The starting design is a nanobody (VHH) that sits against a ferredoxin from Ignavibacteriota, meeting it with its CDR loops and part of its framework. All the structures here, and all the effects on binding, come from a model that predicts structure, and none from an experiment.

The target sequence, which may be one domain of the protein: MPWIITRLCADCQDTACVKVCPVDCIYGLTVDDSNYRKQLFIHPEECINCAACEPECPWGAIFEDAATPEIFKEDIEINAKIFEAHPKEEFTTTPEPIKTHPSPEEIEENYKKWGYQK

The starting nanobody sequence: QVQLQESGGGVVGPGGSLRLACAFSGRIDGIEVEAWFRQTPGEERDFVAAIRRRYGTASYGDFVEGRFTITRDNAKNTVNLQMNFLKPEDTADYYCAALLSRPGKFGKMYWGQGTQVTVSS

Folding the sequences together gives this model.
Amino acid sequence: MPWIITRLCADCQDTACVKVCPVDCIYGLTVDDSNYRKQLFIHPEECINCAACEPECPWGAIFEDAATPEIFKEDIEINAKIFEAHPKEEFTTTPEPIKTHPSPEEIEENYKKWGYQK
Amino acid sequence: QVQLQESGGGVVGPGGSLRLACAFSGRIDGIEVEAWFRQTPGEERDFVAAIRRRYGTASYGDFVEGRFTITRDNAKNTVNLQMNFLKPEDTADYYCAALLSRPGKFGKMYWGQGTQVTVSS
């Protein structure tokens, strides 16, 4: 089961997950596309299911496919479709961070934004 | 076009050791990562270990707990998994795998046929 990044990453993008990926399969889109949130995505066919990325995300945005919360189930398909919609040259494995080292309050506000209960 | 062949599986008592090997042949240009996975009946494949071609950086699944070591022999195009302190829970079919990519293309995983490891109590 590959790992996916949910909308909890949207506009957060801590990027600590990127450096621990043994296959560099965590990408940011480098062009504008309003069909996709500004967040990172894990390539489902490149992911080797090592789970190394999940504990590195302070936003708690990364889930194994099968363990993805019901409210985020659509993010599984979105993580795959973006790589079909854009060629590889429109992605980077060195994305710029947006919000790093969030406080517990910032994390809770992000959970409320998406209606997520841990 | 890439071919992967595992060897070294077998039966061992608890606390014992085994060394798995995976030989890569055929179209091996573009291999970026070699890896080991394992699978028990009715379960999905679990990640065991991976080694990057570039720099030789190794990664391990949490259940490994320091007991396994992945190494590459570049001259022989083989990857080895040294498994120590084996437990009955390690009983599974072990598969080697390779992530291959071509310029401008995302990578794809290729799989061997598997070798059985049985840790009998």

Residues are numbered sequentially along each chain, not by an antibody scheme. The site is made almost entirely of target loops. From the binder's CDR3, F106 nestles among the target's Y27, H43, E46, F83, K88 and F91, while L99 lies against E46, and the backbones of K105 and G107 hydrogen-bond to K88 and E46 respectively. From CDR2, R52 forms a salt bridge with the target's D24 and hydrogen-bonds to the backbone of C21 and P22, and both R52 and S59 rest on that proline. V33 in CDR1 meets the target's V23. In the framework, F37 and F47 cover the target's I48, with F47 also reaching C50.

Each candidate carries one or two substitutions in the binder and is compared with the parent sequence, meaning the best design up to that point.

The first candidate, F106→Y in CDR3, is predicted to be severely damaging. In the parent sequence, the phenylalanine ring is surrounded by the target's Y27, H43, E46, F83, K88 and F91. With tyrosine, the model cannot place the binder reliably, so there are no new contacts to inspect. Tyrosine differs only by a hydroxyl at the tip of the ring, which suggests that the site lacks either room or a hydrogen-bond partner for it. The parent sequence keeps F106.

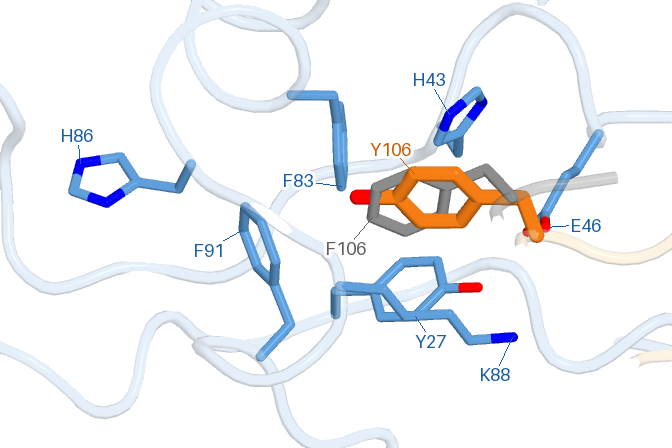
F106→Y among the target's Y27, H43, E46, F83, H86, K88 and F91, with the old side chain in gray, the new one in orange and target residues in blue. In every panel, a dashed line is a polar contact in that particular model; the text counts only contacts that most of the models share.

Combining G104→Y with F106→R makes the modelled interaction far weaker, and again no dependable binding pose emerges. G104 had only grazed the target's K88, whereas F106 had been extensively enclosed. Exchanging a nonpolar ring for a long, charged chain is therefore the likelier cause, even with the acidic E46 nearby, but this candidate cannot separate the two substitutions. Neither is kept.

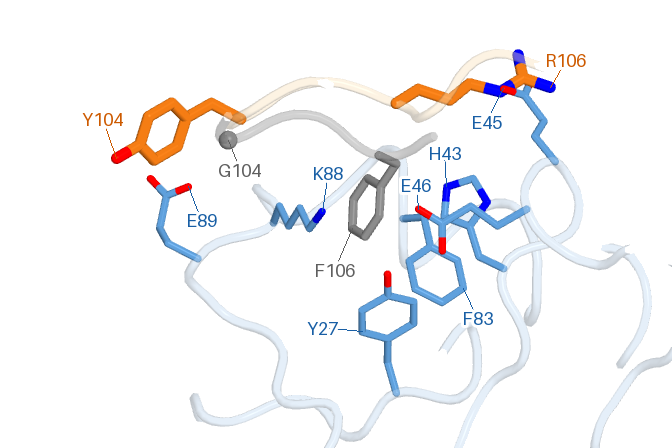
G104→Y and F106→R, laid onto the earlier design's pose, near the target's Y27, H43, E45, E46, F83, K88 and E89.

With L99→M, also in CDR3, predicted affinity is higher. Leucine lay against the target's E46, and methionine keeps that contact while also reaching V23. Its unbranched, flexible side chain extends further than leucine's, and probably gains by covering more of a nonpolar spot that the binder's V33 already touches. This candidate becomes the parent sequence.

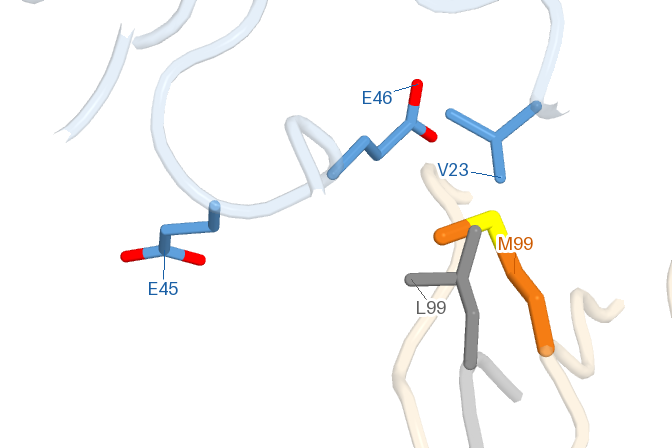
L99→M beside the target's V23, E45 and E46.

G104→E is predicted to be tolerated, with no clear gain. Like the glycine, the glutamate only brushes the target's K88 and E89. The backbone of the binder's R102 picks up a hydrogen bond to K88, but the new carboxylate forms no salt bridge with that lysine. Having an opposite charge in the neighborhood does not guarantee a pairing. Glycine stays.

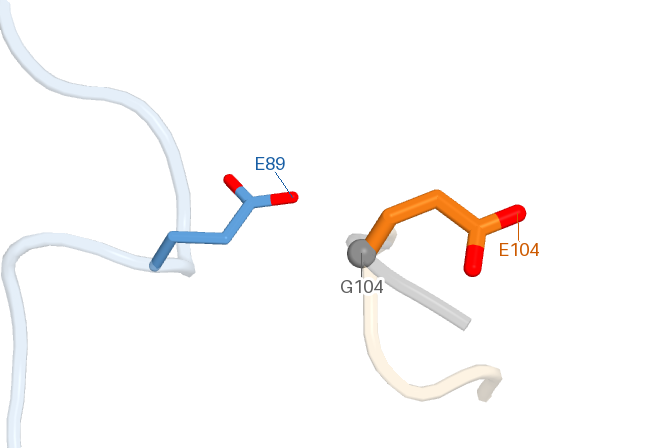
G104→E near the target's E89.

The CDR3 substitution S101→R is expected to enhance affinity. The short serine made only glancing contact with the target's K88. Arginine hydrogen-bonds to the backbone of V23 and D24 and to Y27, and forms a salt bridge with E46. Its guanidinium group can donate hydrogen bonds in several directions at once, which suits a patch rich in oxygen atoms. It also comes close to the like charge of K88, a cost that the new bonds appear to outweigh. R101 joins M99 in the parent sequence.

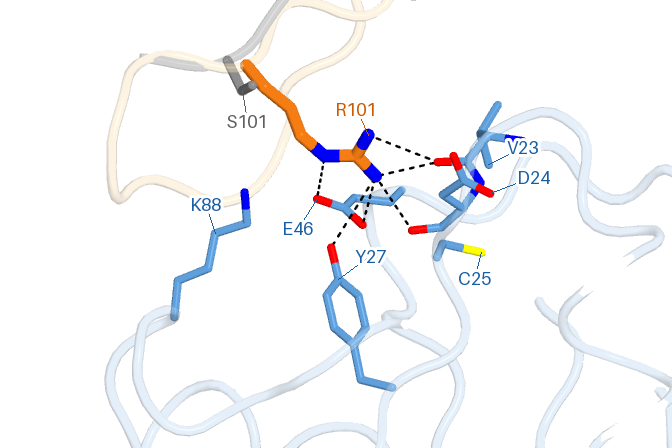
S101→R with the target's V23, D24, C25, Y27, E46 and K88.

K105→V leaves predicted affinity about where it was. By this stage the CDR3 lysine only skims the target's K88, and valine does the same. A side chain so loosely engaged seems to have little to lose by becoming short and nonpolar. The substitution is not carried forward.

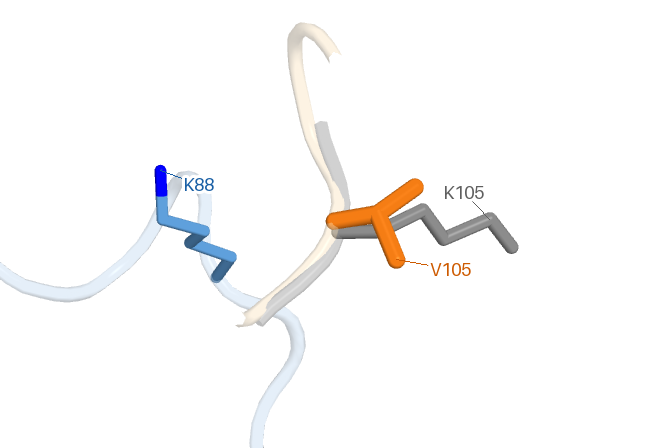
K105→V near the target's K88.

G107→A is predicted to destabilize the complex. Alanine preserves the backbone hydrogen bond that glycine made to the target's E46 and adds a nonpolar contact with the same residue. However, the binder's R101 loses its hydrogen bond to the backbone of D24 and now leans on K88. A plausible reading is that the extra methyl group, right beside F106, nudges CDR3 out of its preferred fit, so that a contact gained locally is paid for elsewhere. G107 is retained.

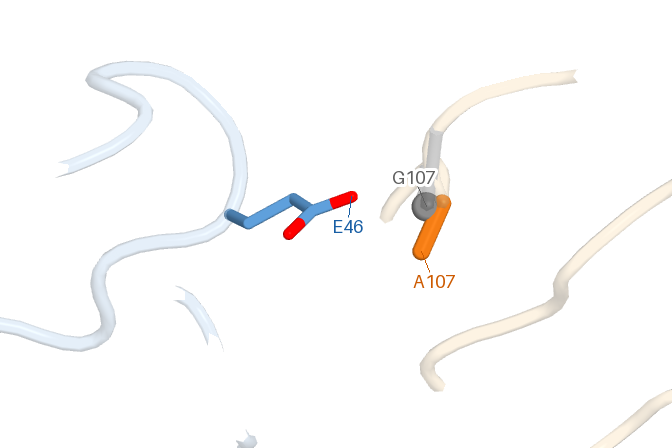
G107→A against the target's E46.

Predicted affinity is much lower with F106→Q. The ring's contacts with the target's Y27, F83, F91 and their neighbors give way to a complex that the model cannot settle. Glutamine is uncharged and of moderate size, so charge and excess bulk are not the only ways to upset this site. Its flexible, polar side chain presumably cannot stand in for a flat nonpolar surface. The parent sequence is unchanged.

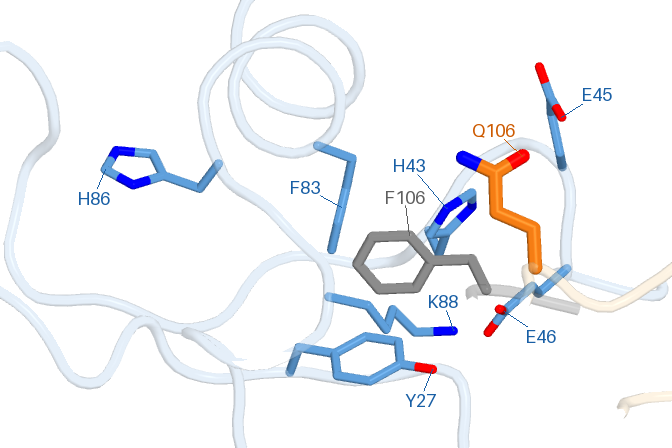
F106→Q among the target's Y27, H43, E45, E46, F83, H86 and K88.

When Y55→E in CDR2 is paired with K105→E in CDR3, the modelled interaction gets stronger. Position 55 has no persistent contact with the target before or after, and position 105 remains at the fringe of the target's K88. Elsewhere, the framework residue E44 comes to rest on the target's M1, while R52 stops leaning on P22. Replacing a positive charge with a negative one near K88 might help, but no salt bridge appears. The contacts do not clearly explain the gain, and neither substitution can be credited alone. Both enter the parent sequence.

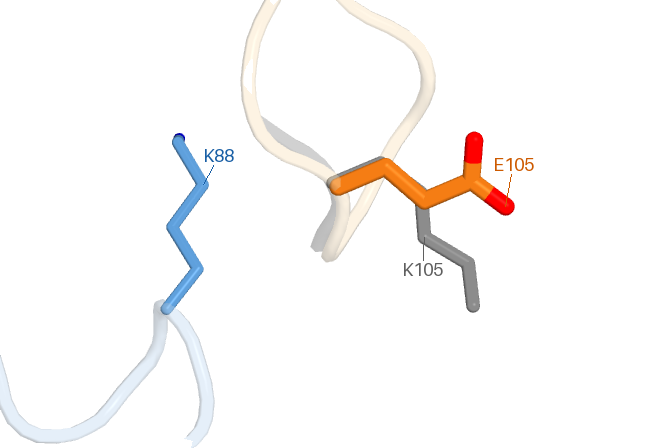
K105→E near the target's K88.

F106→H is expected to reduce affinity, although the binder keeps a defined pose. Histidine still lies against the target's Y27, H43, E46, F83 and K88, and adds hydrogen bonds to Y27 and E46, but it no longer reaches F91. A compact, flat ring seems to fit here where the other replacements did not. Being smaller and more polar than phenylalanine, it probably fills the site less well and costs more to strip of water than its hydrogen bonds repay. Phenylalanine remains.

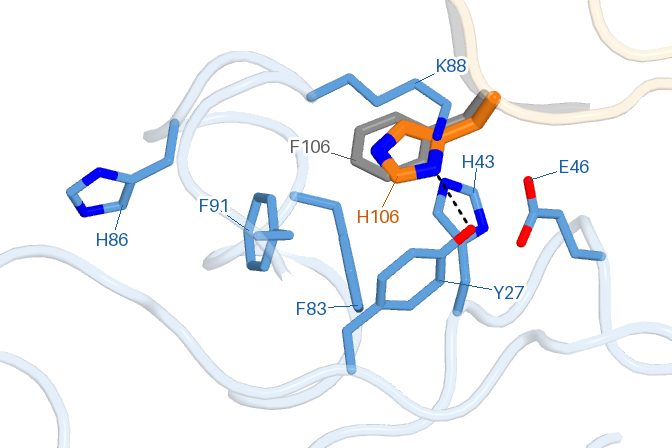
F106→H among the target's Y27, H43, E46, F83, H86, K88 and F91.

In CDR1, I28→T makes no appreciable difference to the modelled interaction. Neither isoleucine nor threonine holds a lasting contact with the target, so the change in polarity has no partner to act on. The parent sequence keeps I28.

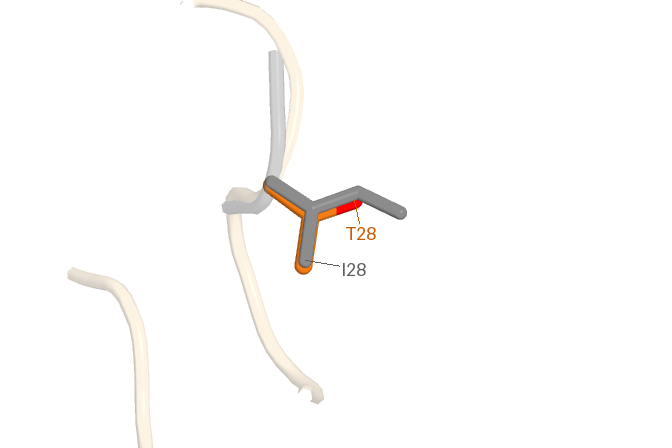
I28→T, with no target residue close enough to be drawn.

The same I28→T together with R53→W in CDR2 is also predicted to be tolerated, without benefit. Both positions stay clear of steady contact, although the binder's R52 regains its hold on the target's P22. The large ring of tryptophan evidently finds no target surface to cover, and lying next to an interface residue in the sequence does not put a side chain in the interface. Neither substitution is adopted.

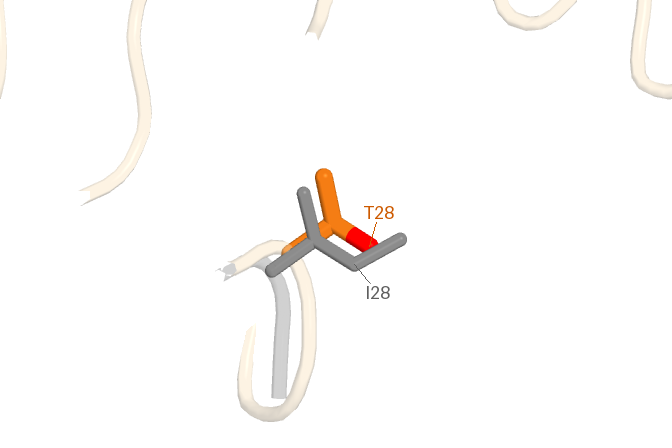
I28→T in the candidate that also carries R53→W, with no target residue near enough to be drawn.

Predicted affinity is essentially unchanged by G104→F. Despite its bulk, phenylalanine touches the target's K88 and E89 as lightly as glycine did. Since glutamate was equally neutral, this position appears to sit at the open rim of the site. That also adds to the suspicion that F106→R caused the loss in the earlier pair, although G104→Y was never tried alone. G104 stays in the parent sequence.

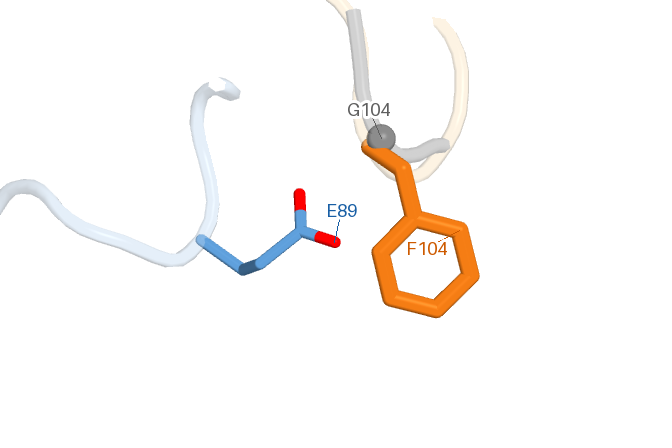
G104→F near the target's E89.

Shortening the acidic side chain with E105→D has a neutral effect on the modelled interaction. Glutamate was only marginally in touch with the target's K88, whereas the aspartate residue hydrogen-bonds to it through its own backbone. Meanwhile, the binder's R101 loses its hydrogen bond to Y27. The gain and the loss may simply cancel, and E105 is kept.

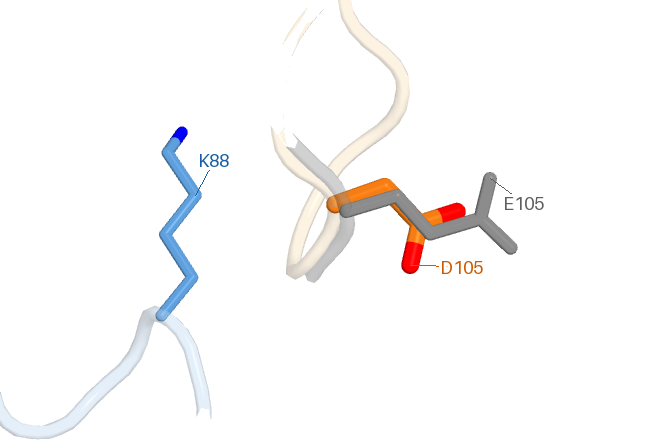
E105→D near the target's K88.

L100→Q is predicted to neither stabilize nor destabilize the complex. Although flanked in CDR3 by M99 and R101, which both engage the target, this position makes no sustained contact as leucine or glutamine, and probably faces away. The binder's R52 again settles on the target's P22, to no evident advantage. Leucine is retained.

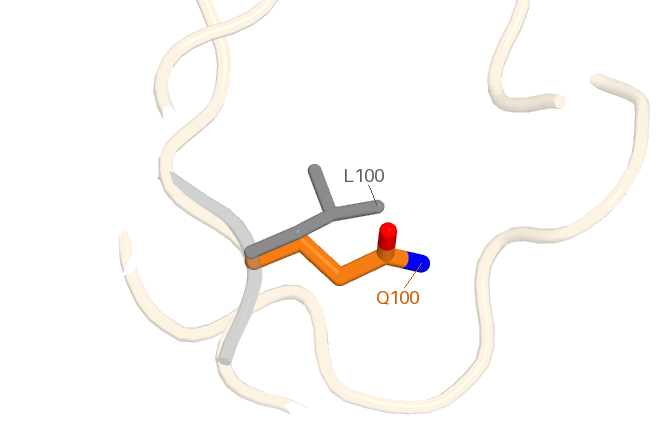
L100→Q, with no target residue within drawing distance.

F106→K is expected to reduce affinity sharply. Phenylalanine's close fit among the target's rings is lost, and the model finds no trustworthy arrangement of the two proteins. Lysine might in principle pair with the target's E46, but it has no ring and would bring a positive charge near K88. The result agrees with the other substitutions here in pointing to a need for a snug, nonpolar ring. The parent sequence stands.

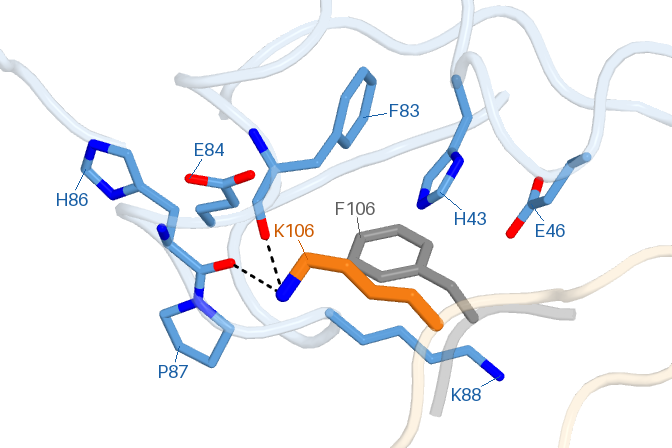
F106→K among the target's H43, E46, F83, E84, H86, P87 and K88.

The best design overall carries Y55→E, L99→M, S101→R and K105→E. Its predicted affinity is much higher than that of the starting design, and its interface is modelled with confidence.

The final nanobody sequence: QVQLQESGGGVVGPGGSLRLACAFSGRIDGIEVEAWFRQTPGEERDFVAAIRRREGTASYGDFVEGRFTITRDNAKNTVNLQMNFLKPEDTADYYCAAMLRRPGEFGKMYWGQGTQVTVSS

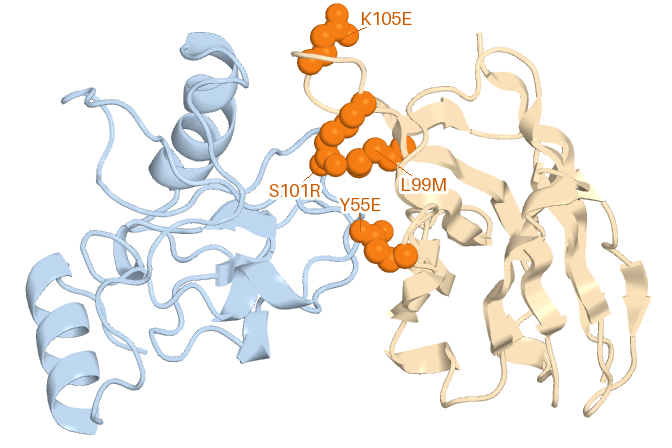
The whole final complex, with the target in pale blue, the binder in pale orange and the side chains that differ from the start as orange spheres.

Against this target, the predictions favor a binder anchored by CDR3. Position 106 needs phenylalanine to fill the site formed by the target's Y27, H43, E46, F83, K88 and F91. Position 101 is well served by arginine, which links the target's V23 and D24 backbone with Y27 and E46. Position 99 prefers a long, flexible nonpolar side chain that spans V23 and E46, and position 107 does better as glycine, with its backbone bonded to E46.

Around this core lie supporting contacts whose side chains were never varied. The binder's R52 pairs with the target's D24 and the backbone of C21, S59 rests on P22, V33 meets V23, and E44 engages M1. The nonpolar F37, F47 and M109 gather around the target's I48, with F47 extending to C50. Glutamates at binder positions 55 and 105 are favored as a pair, for reasons that remain uncertain, while positions 28, 53, 100 and 104 appear permissive but offered no predicted gain.

The predictions argue most strongly against a charged, polar or hydroxyl-bearing side chain at position 106, and also against even a methyl group at 107. An added contact seems worthwhile only when it leaves the fit of F106 and the hydrogen bonds of R101 intact.